Editing a minibinder against a Neisseria phage associated protein

The target is a phage associated protein from Neisseria, possibly a single domain of it: MKFPTHLLRPHYAVLLGLPDNASLTIPLHPFKWHEDYDEEETEIRLDSIRLPSLQPEDLIGRTFRFPLNDAAATRTTPYIDGSIYLDNVHHPIDIESLTFQANADGSVSVTIKGVYRFECEGLEDYVDTPFTLTTTVGFTEPDEG

The starting binder is: SKMTKEEKMREEAKEYLKEKGFSDKEAEEILELVEKNMPDVFRYFGKKKDAEKLLNLINYFIRIYKIAKKQ

Co-folded model of the target and the binder:
């Protein structure tokens, strides 16, 4: 059966780390996916992202593509280690692409395309499901100290 | 009642902005810009107890704020 993926709504994303080993942390709006359970507060985490830069001006207007499995990874396009935490288990997420775009107000959005791999760890009888998400992305700038 | 972790994190960010030389009004404008773009971000970082990453995120919004003010 299909997971109600319309409930998996990002609040925002934060891009952290280094260009050779970046991560996106994506908190989700609280949601209830099972009648008998309380609202879930969770996040999507994408790790091991390789980008040419973590500066927004170097990412805006570009689409970066990634292998959907570890066997297709190369040194310059490593496999993204993605997950969503549900029902006390990290369920894998495979990432196809990240697209960065500037918004009119100067903020930046990221569009994430990939596949929720619900079958891997067995989230009930839910099947793997392709997805596209768009959210604002924050960047970190340490003090130049 | 007493301040929540979210409220404490937001206050820490405001003090950081004032230490950077922003007025009370400017600091509040920057925090509102953060909250507009990242709802509940102070609750998220309050739960994670990660003030350093939050302050580095604030530095990014300082840059956006300065660009917006020039226009």
């Amino acid at each position: 059966m299909k997971f109600p993926t319309h409930l998996l709504r990002p609040h925002y994303a934060v891009l952290l780390g280094l260009p050779d080993n970046a991560s996106l942390t994506i908190p989700l709006h609280p949601f209830k996916w099972h009648e008998d359970y309380d609202e879930e507060e969770t996040e999507i985490r994408l790790d091991s992202i390789r980008l040419p830069s973590l500066q927004p001006e170097d990412l805006i207007g570009r689409t970066f593509r990634f292998p959907l499995n570890d066997a297709a990874a190369t040194r310059t396009t490593p496999y993204i280690d993605g997950s969503i935490y549900l029902d006390n288990v990290h369920h894998p997420i495979d990432i196809e692409s990240l697209t960065f775009q500037a918004n009119a107000d100067g903020s930046v959005s990221v569009t994430i395309k990939g596949v929720y791999r619900f079958e891997c760890e067995g989230l009930e009888d839910y099947v793997d499901t392709p997805f596209t998400l768009t959210t604002t992305v924050g960047f970190t700038e340490p003090d130049e100290g | 009642s007493k301040m929540t972790k979210e409220e404490k994190m937001r206050e820490e960010a405001k003090e950081y902005l004032k230490e950077k030389g922003f007025s009370d009004k400017e600091a509040e404008e920057i925090l509102e810009l953060v909250e507009k773009n990242m709802p509940d971000v102070f609750r998220y970082f309050g739960k994670k107890k990660d003030a350093e990453k939050l302050l580095n995120l604030i530095n990014y919004f300082i840059r956006i704020y300065k660009i917006a003010k020039k226009q």

Every structure and binding change described here is a computational prediction, not an experimental observation.

Problem: The starting binder is our baseline, the design to beat. The model cannot place it reliably on the target, so its residues have no known partners. What happens with R43D in the binder's third helix and Y60E in its fourth?

Solution: The mutant is expected to be a weaker binder. Its placement is still uncertain, so no contacts explain why the two acids fare poorly. The baseline stays.

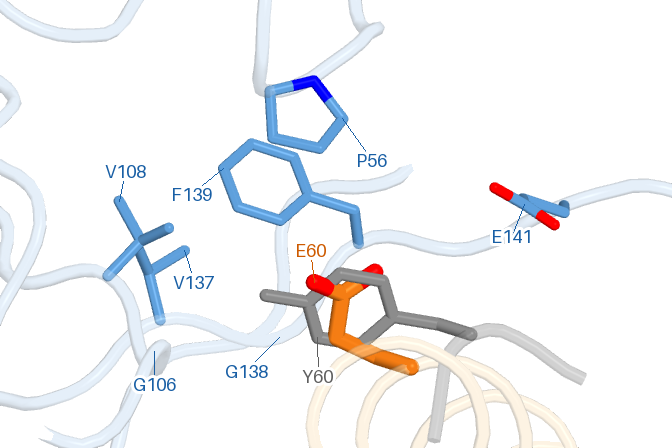
Y60E near target V137, G138 and F139, with the old side chain in gray, the new one in orange and target residues in blue. The close-ups each come from a single predicted structure, whose polar contacts are dashed; the text counts only contacts that most of the models share.

Problem: D40E lengthens an acid in a binder loop, and Y60F removes the tyrosine's hydroxyl. How do these conservative edits fare?

Solution: They come out behind in the prediction and are dropped. Keeping the charge and the ring brings no dependable interface.

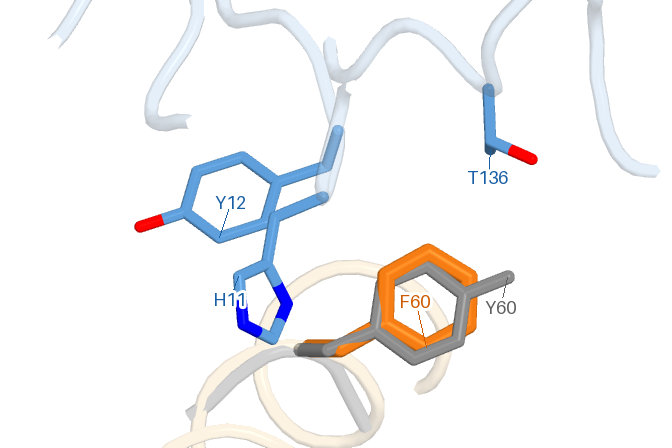
Y60F with target H11, Y12 and T136, the old binder overlaid on the new pose.

Problem: R43M and Y60V put hydrocarbon-rich side chains in place of a charge and an aromatic ring. What does that do?

Solution: The pair is expected to hurt. The binder's position remains unresolved, and the starting sequence stands.

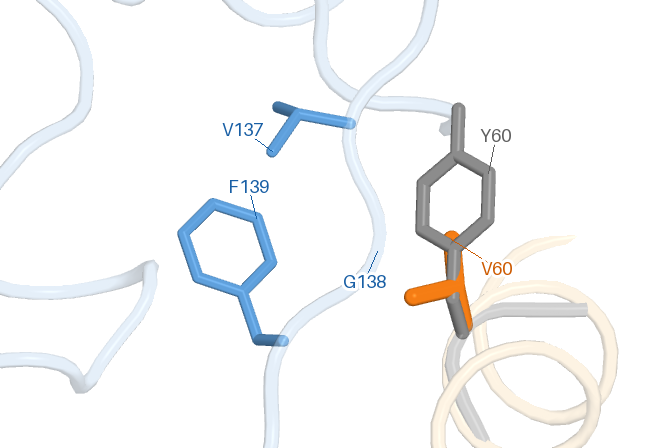
Y60V with target V137, G138 and F139, the old binder overlaid on the new pose.

Problem: K36Y adds a ring to the binder's second helix, K48R swaps positive residues in the third, and Y60F accompanies them. Where does this mutant land?

Solution: Behind the baseline, in the prediction. With no trustworthy interface to inspect, the cause is unclear, and the edits are discarded.

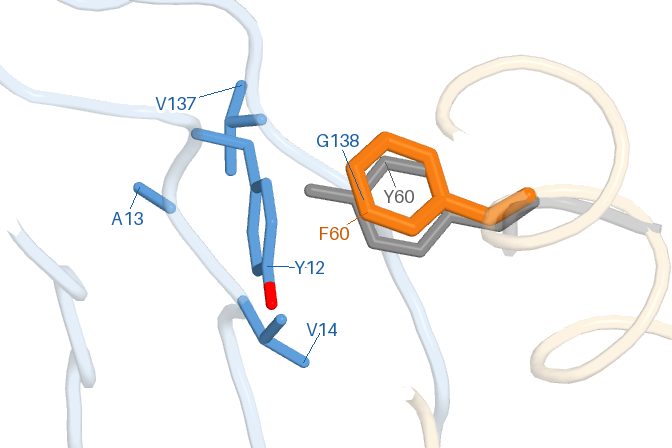
Y60F with target Y12, V14 and G138, the old binder overlaid on the new pose.

Problem: Y44W enlarges a ring in the binder's third helix, while N56Y and Y60E add a ring and an acid to the fourth. What is the effect?

Solution: A weaker binder is expected, again without a settled position on the target. We keep the baseline.

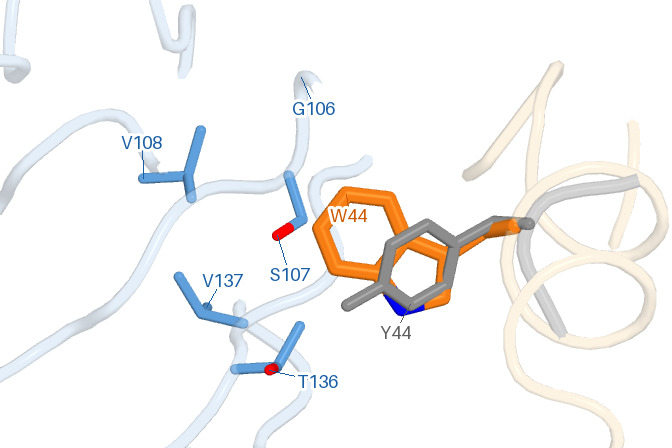
Y44W with target S107, V108 and T136, the old binder overlaid on the new pose.

Problem: N37H and K47H put histidines in the binder's second and third helices, and N56Q lengthens an amide in the fourth. How does this combination do?

Solution: It is expected to help, and becomes the baseline. An interface now emerges. Binder H37 hydrogen bonds to target D105 and rests against target T136. Binder Q56 lies along the target's T140, E141 and P142 loop, with a hydrogen bond between its backbone and that of E141. Binder H47 finds no consistent partner. Positions 37 and 56 plausibly act as anchors, though no edit is tested alone.

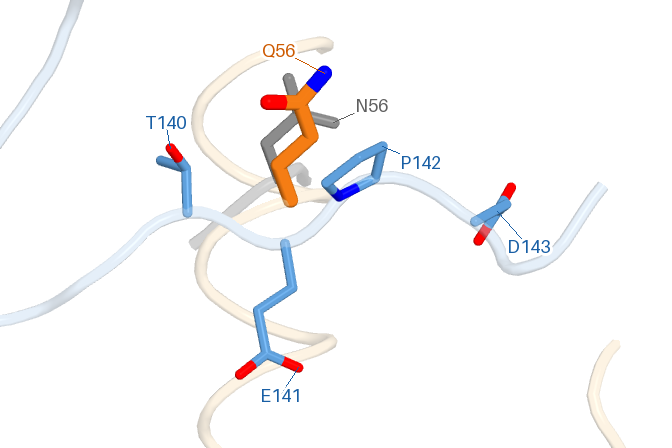
N56Q beside target T140, E141, P142 and D143.

Problem: Binder Y44 sits against target T25 and P27 and hydrogen bonds to target E43. Binder R63 forms salt bridges with target E57 and E141. What follows from Y44N and R63K?

Solution: The mutant comes out ahead in the prediction, and both edits are kept. Binder N44 hydrogen bonds to target Y12, while binder K63 lies against target E141 and retains that salt bridge. Elsewhere, binder K53 meets target L16, binder L57 meets target V14 and F139, and binder Y60 leaves target E141. The benefit may come from a reseating that improves hydrophobic contact.

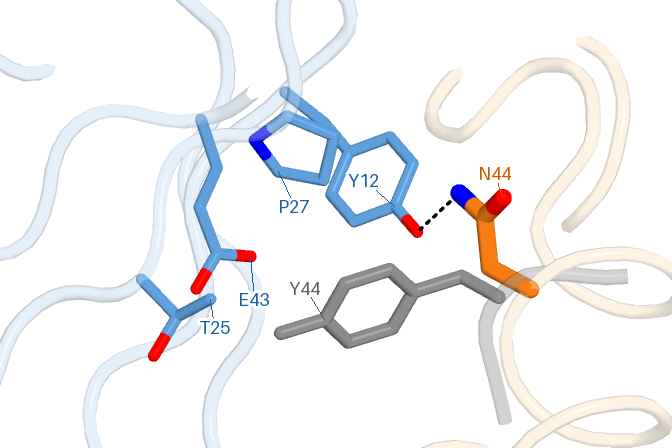
Y44N among target Y12, T25, P27 and E43.

Problem: Binder M38, in a loop, and binder N44 both contact target Y12, and binder Y60 covers target G138 and F139. What do M38A, N44D and Y60Q do?

Solution: This is expected to be a much weaker binder, and the model can no longer place it reliably. Trimming the methionine and removing the ring probably cost nonpolar contact at two sites. The baseline holds.

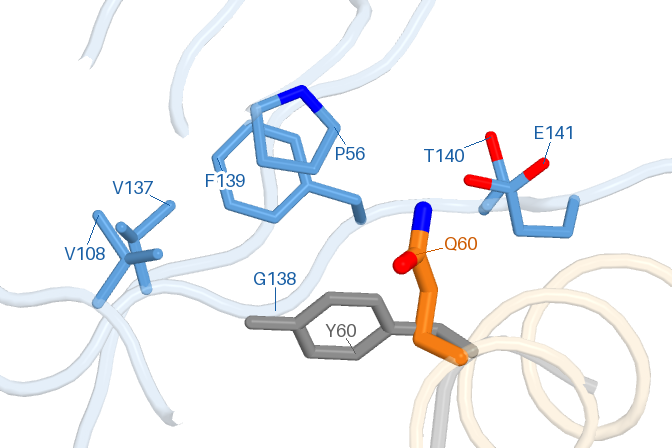
Y60Q near target G138 and F139, the mutant overlaid on the baseline pose.

Problem: Binder K20, in the first helix, pairs with target D143, binder K63 pairs with target E141, and binder Y60 rests on target F139. What about K20L, Y60L and K63E?

Solution: They are expected to hurt badly and are rejected. The placement becomes uncertain. A likely reason is that two positive charges vanish beside the target's acidic tail, one replaced by a repelling acid, although the lost ring may also matter.

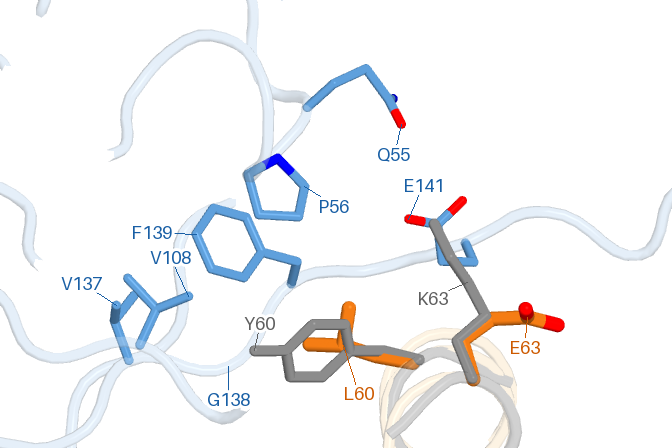
Y60L and K63E near target F139 and E141, the mutant overlaid on the baseline pose.

Problem: Binder M38 and N44 share target Y12 as a partner. How does the design respond to M38L together with N44Y, which restores the starting tyrosine?

Solution: It falls far behind in the prediction, with no dependable interface, so neither edit is kept. Branched leucine may fit less well than flexible methionine, but this pair cannot separate that from the change at 44.

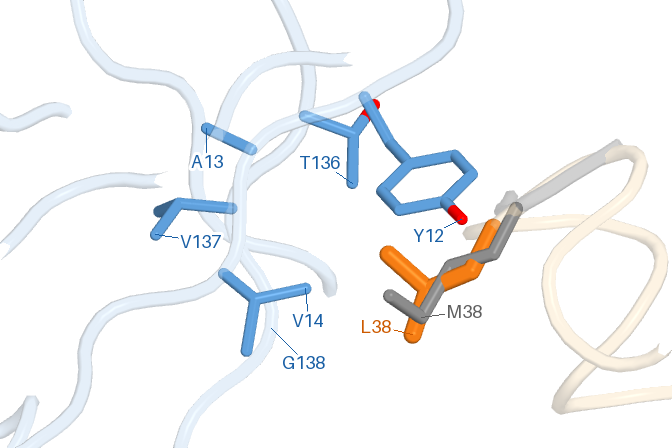
M38L near target Y12, V14 and G138.

Problem: Binder K36 only grazes target D105, binder N44 bonds to target Y12, and binder Q56 follows target T140 to P142. What comes of K36A, N44S and Q56R?

Solution: A far weaker binder is expected, its position now in doubt. Serine may be too short to reach target Y12, and arginine may sit awkwardly where the two backbones meet. The baseline is unchanged.

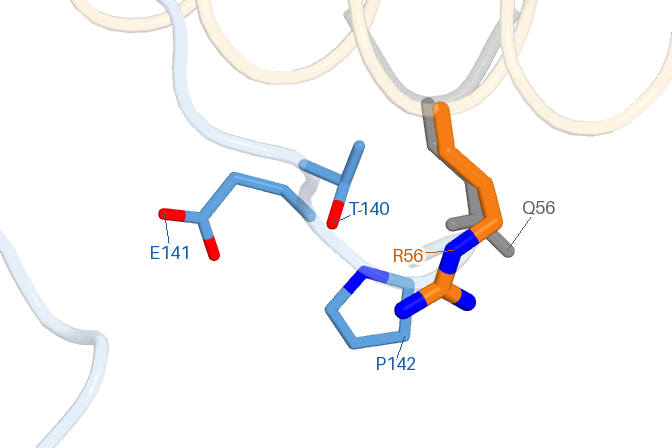
Q56R beside target T140, E141 and P142.

Problem: Binder P39 brushes target H11 and Y12, while binder Q56 and Y60 line the target stretch from G138 to P142. How do P39K, Q56W and Y60V fare?

Solution: The set is expected to hurt a great deal and is dropped. No reliable placement survives. Losing proline could loosen the binder's loop, tryptophan could crowd the target's backbone, and valine covers less surface than tyrosine.

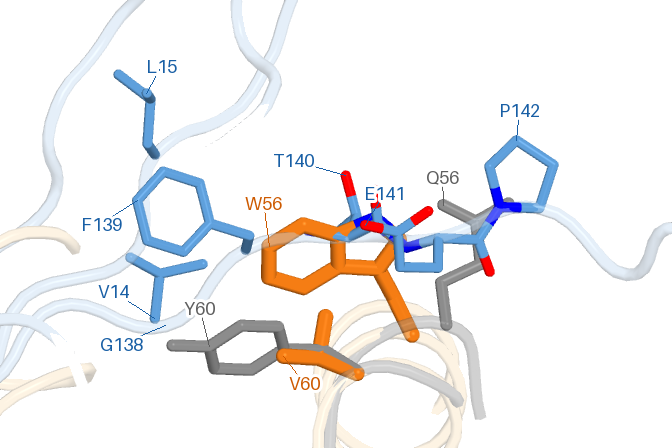
Y60V and Q56W near target F139, T140 and E141, the mutant overlaid on the baseline pose.

Problem: Binder Q56 and K63 both engage target E141, through a backbone hydrogen bond and a salt bridge respectively. What happens with Q56N and K63D?

Solution: The mutant comes out well behind in the prediction and loses its defined position. Aspartate would be expected to repel target E141, and the shorter asparagine may cover less of the loop. We stay with the baseline.

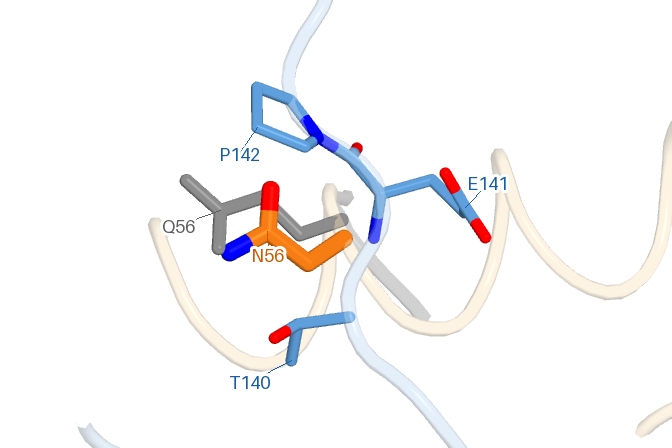
Q56N near target T140, E141 and P142, the mutant overlaid on the baseline pose.

Problem: Binder H47 has no regular partner, and binder K53 leans on target L16. What do H47K, a return to the starting residue, and K53T bring?

Solution: This is expected to be a much stronger binder, and it takes over as the baseline. Binder K47 forms a salt bridge with target E41, binder T53 just skims target L16 and T140, and binder P39 settles against target H11. The new charge pair is an appealing explanation, though removing a long, charged side chain from beside a leucine may contribute too.

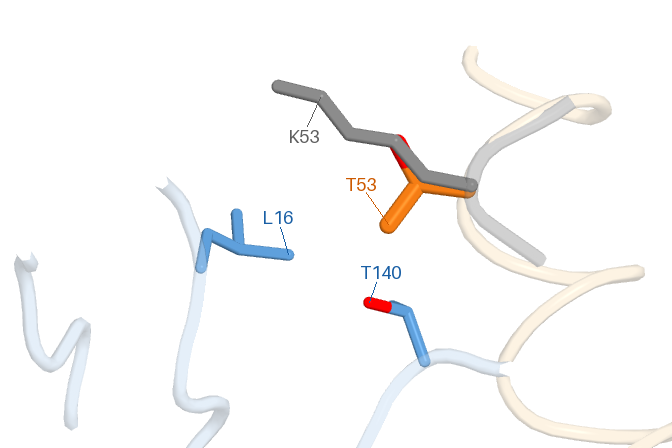
K53T beside target L16 and T140.

Problem: Binder V41 touches target Y12, binder L57 nestles among target V14, G138, F139 and T140, and binder Y60 covers target G138 and F139. What is the result of V41I, L57Q and Y60S?

Solution: The prediction puts this mutant far behind, without a reliable placement, and it is discarded. Two polar replacements probably strip away much of the binder's hydrophobic contact. The extra bulk at 41 cannot be judged separately.

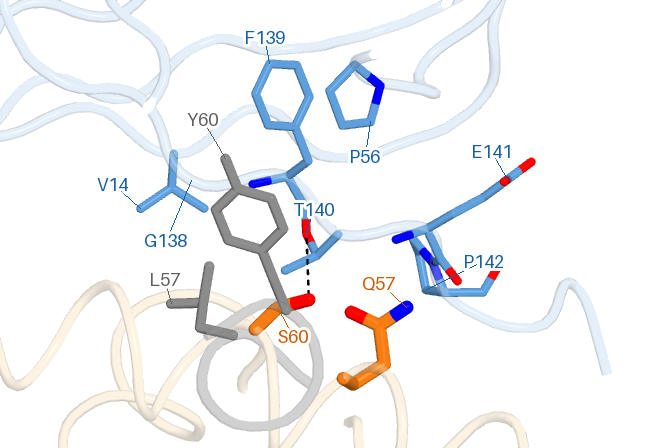
Y60S and L57Q near target V14, G138, F139 and T140.

Problem: Binder M38 now contacts both target Y12 and G138, and binder L57 occupies the patch around target V14 and F139. How do M38I and L57R perform?

Solution: They are expected to hurt severely, and the interface becomes uncertain. Arginine would bring a charge into largely nonpolar surroundings, and isoleucine may lack methionine's reach. The baseline remains.

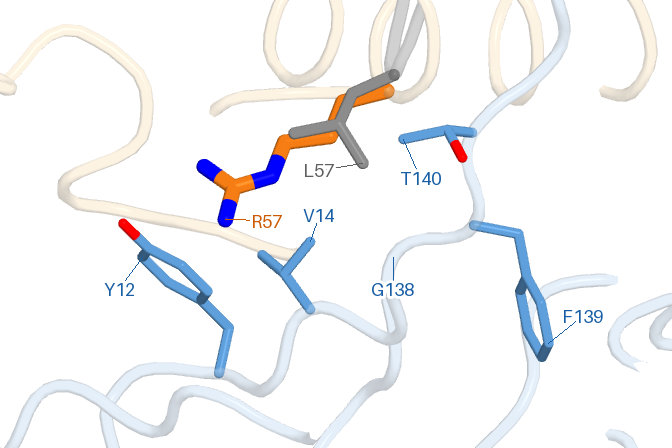
L57R near target V14, G138 and F139, the mutant overlaid on the baseline pose.

Problem: Binder N44 hydrogen bonds to target Y12, while I67 and A68, late in the binder's fourth helix, make no lasting contact. What about N44Y, I67R and A68L?

Solution: The trio is expected to help and is carried forward. Binder Y44 regains target P27 and its hydrogen bond to target E43. Binder L68 reaches target D105, binder R67 lightly touches target G106, and binder Y16 gains a hydrogen bond to target D143. The broader footprint may explain the gain. Since tyrosine is tolerated here, suspicion for the earlier M38L and N44Y result shifts toward M38L, although the surrounding sequence differs.

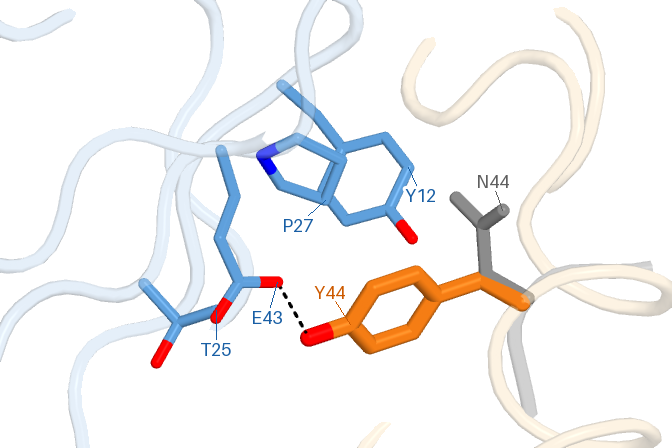
N44Y among target Y12, T25, P27 and E43.

Problem: Binder F45 makes glancing contact with target Y12 and V14, and binder L57 sits against target V14 and G138 to T140. What if they trade side chains, as F45L and L57F?

Solution: A much weaker binder is expected, and the swap is rejected. Binder F57 keeps the leucine's partners and adds target L16, but binder L45 has no stable contact and binder Y16 loses its bond to target D143. The larger ring may nudge the binder out of position, or F45 may support its fold. The contacts alone do not explain so large a drop.

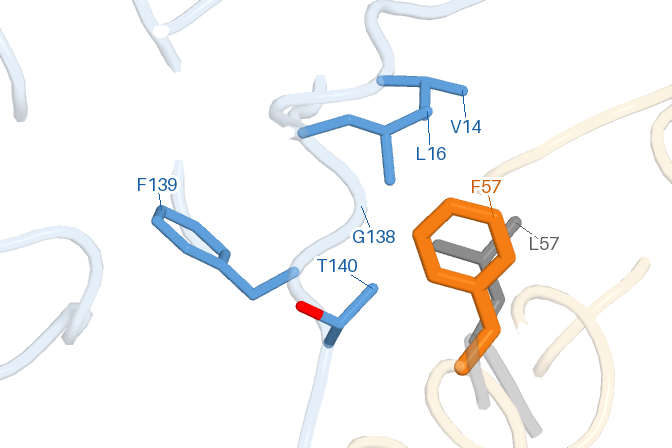
L57F among target V14, L16, G138, F139 and T140.

The best design is therefore the baseline that took on N44Y, I67R and A68L: SKMTKEEKMREEAKEYLKEKGFSDKEAEEILELVEKHMPDVFRYFGKKKDAETLLQLINYFIKIYKRLKKQ

It is expected to be a far stronger binder than the start, and its interface is modelled with confidence. With positions 44 and 47 back at their original residues, the net edits are N37H, K53T, N56Q, R63K, I67R and A68L.

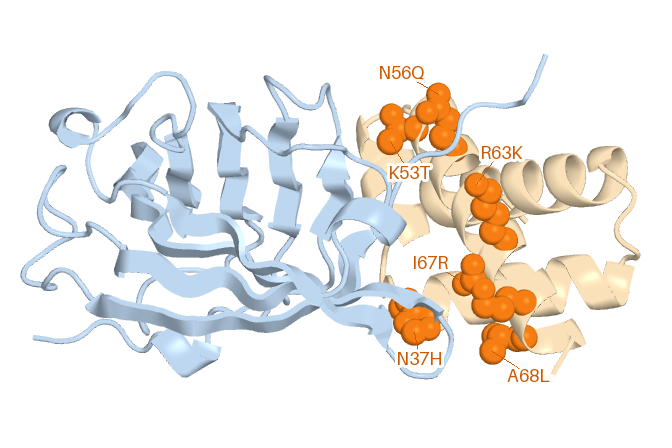
The final complex, with the target in pale blue, the binder in pale orange and side chains that differ from the start as orange spheres.

What does this target want? The predictions favor a nonpolar center: binder L57 against target V14 and F139, binder Y60 on target F139, and binder M38 and V41 against target Y12. Beside it, they favor binder Q56 along the target's T140 to P142 loop, where binder N59 also hydrogen bonds to the backbone of target E141.

Around that center, they favor positive charges and hydrogen bond donors facing the target's acids. Binder K20 and Y16 meet target D143, binder K63 meets target E141, binder R43 and K47 meet target E41, and binder H37 meets target D105. Binder position 44 can work as asparagine facing target Y12 or as tyrosine facing target P27 and E43. At the edges, binder P39 and D40 rest on target H11, and binder I64 and L68 cover target D105 to S107.

The predictions argue against an acid at binder position 63, against polar, charged or bulkier residues at 57, and against replacing binder M38, Q56 or Y60. Every such change comes bundled with others, so these are patterns across mutants rather than isolated effects.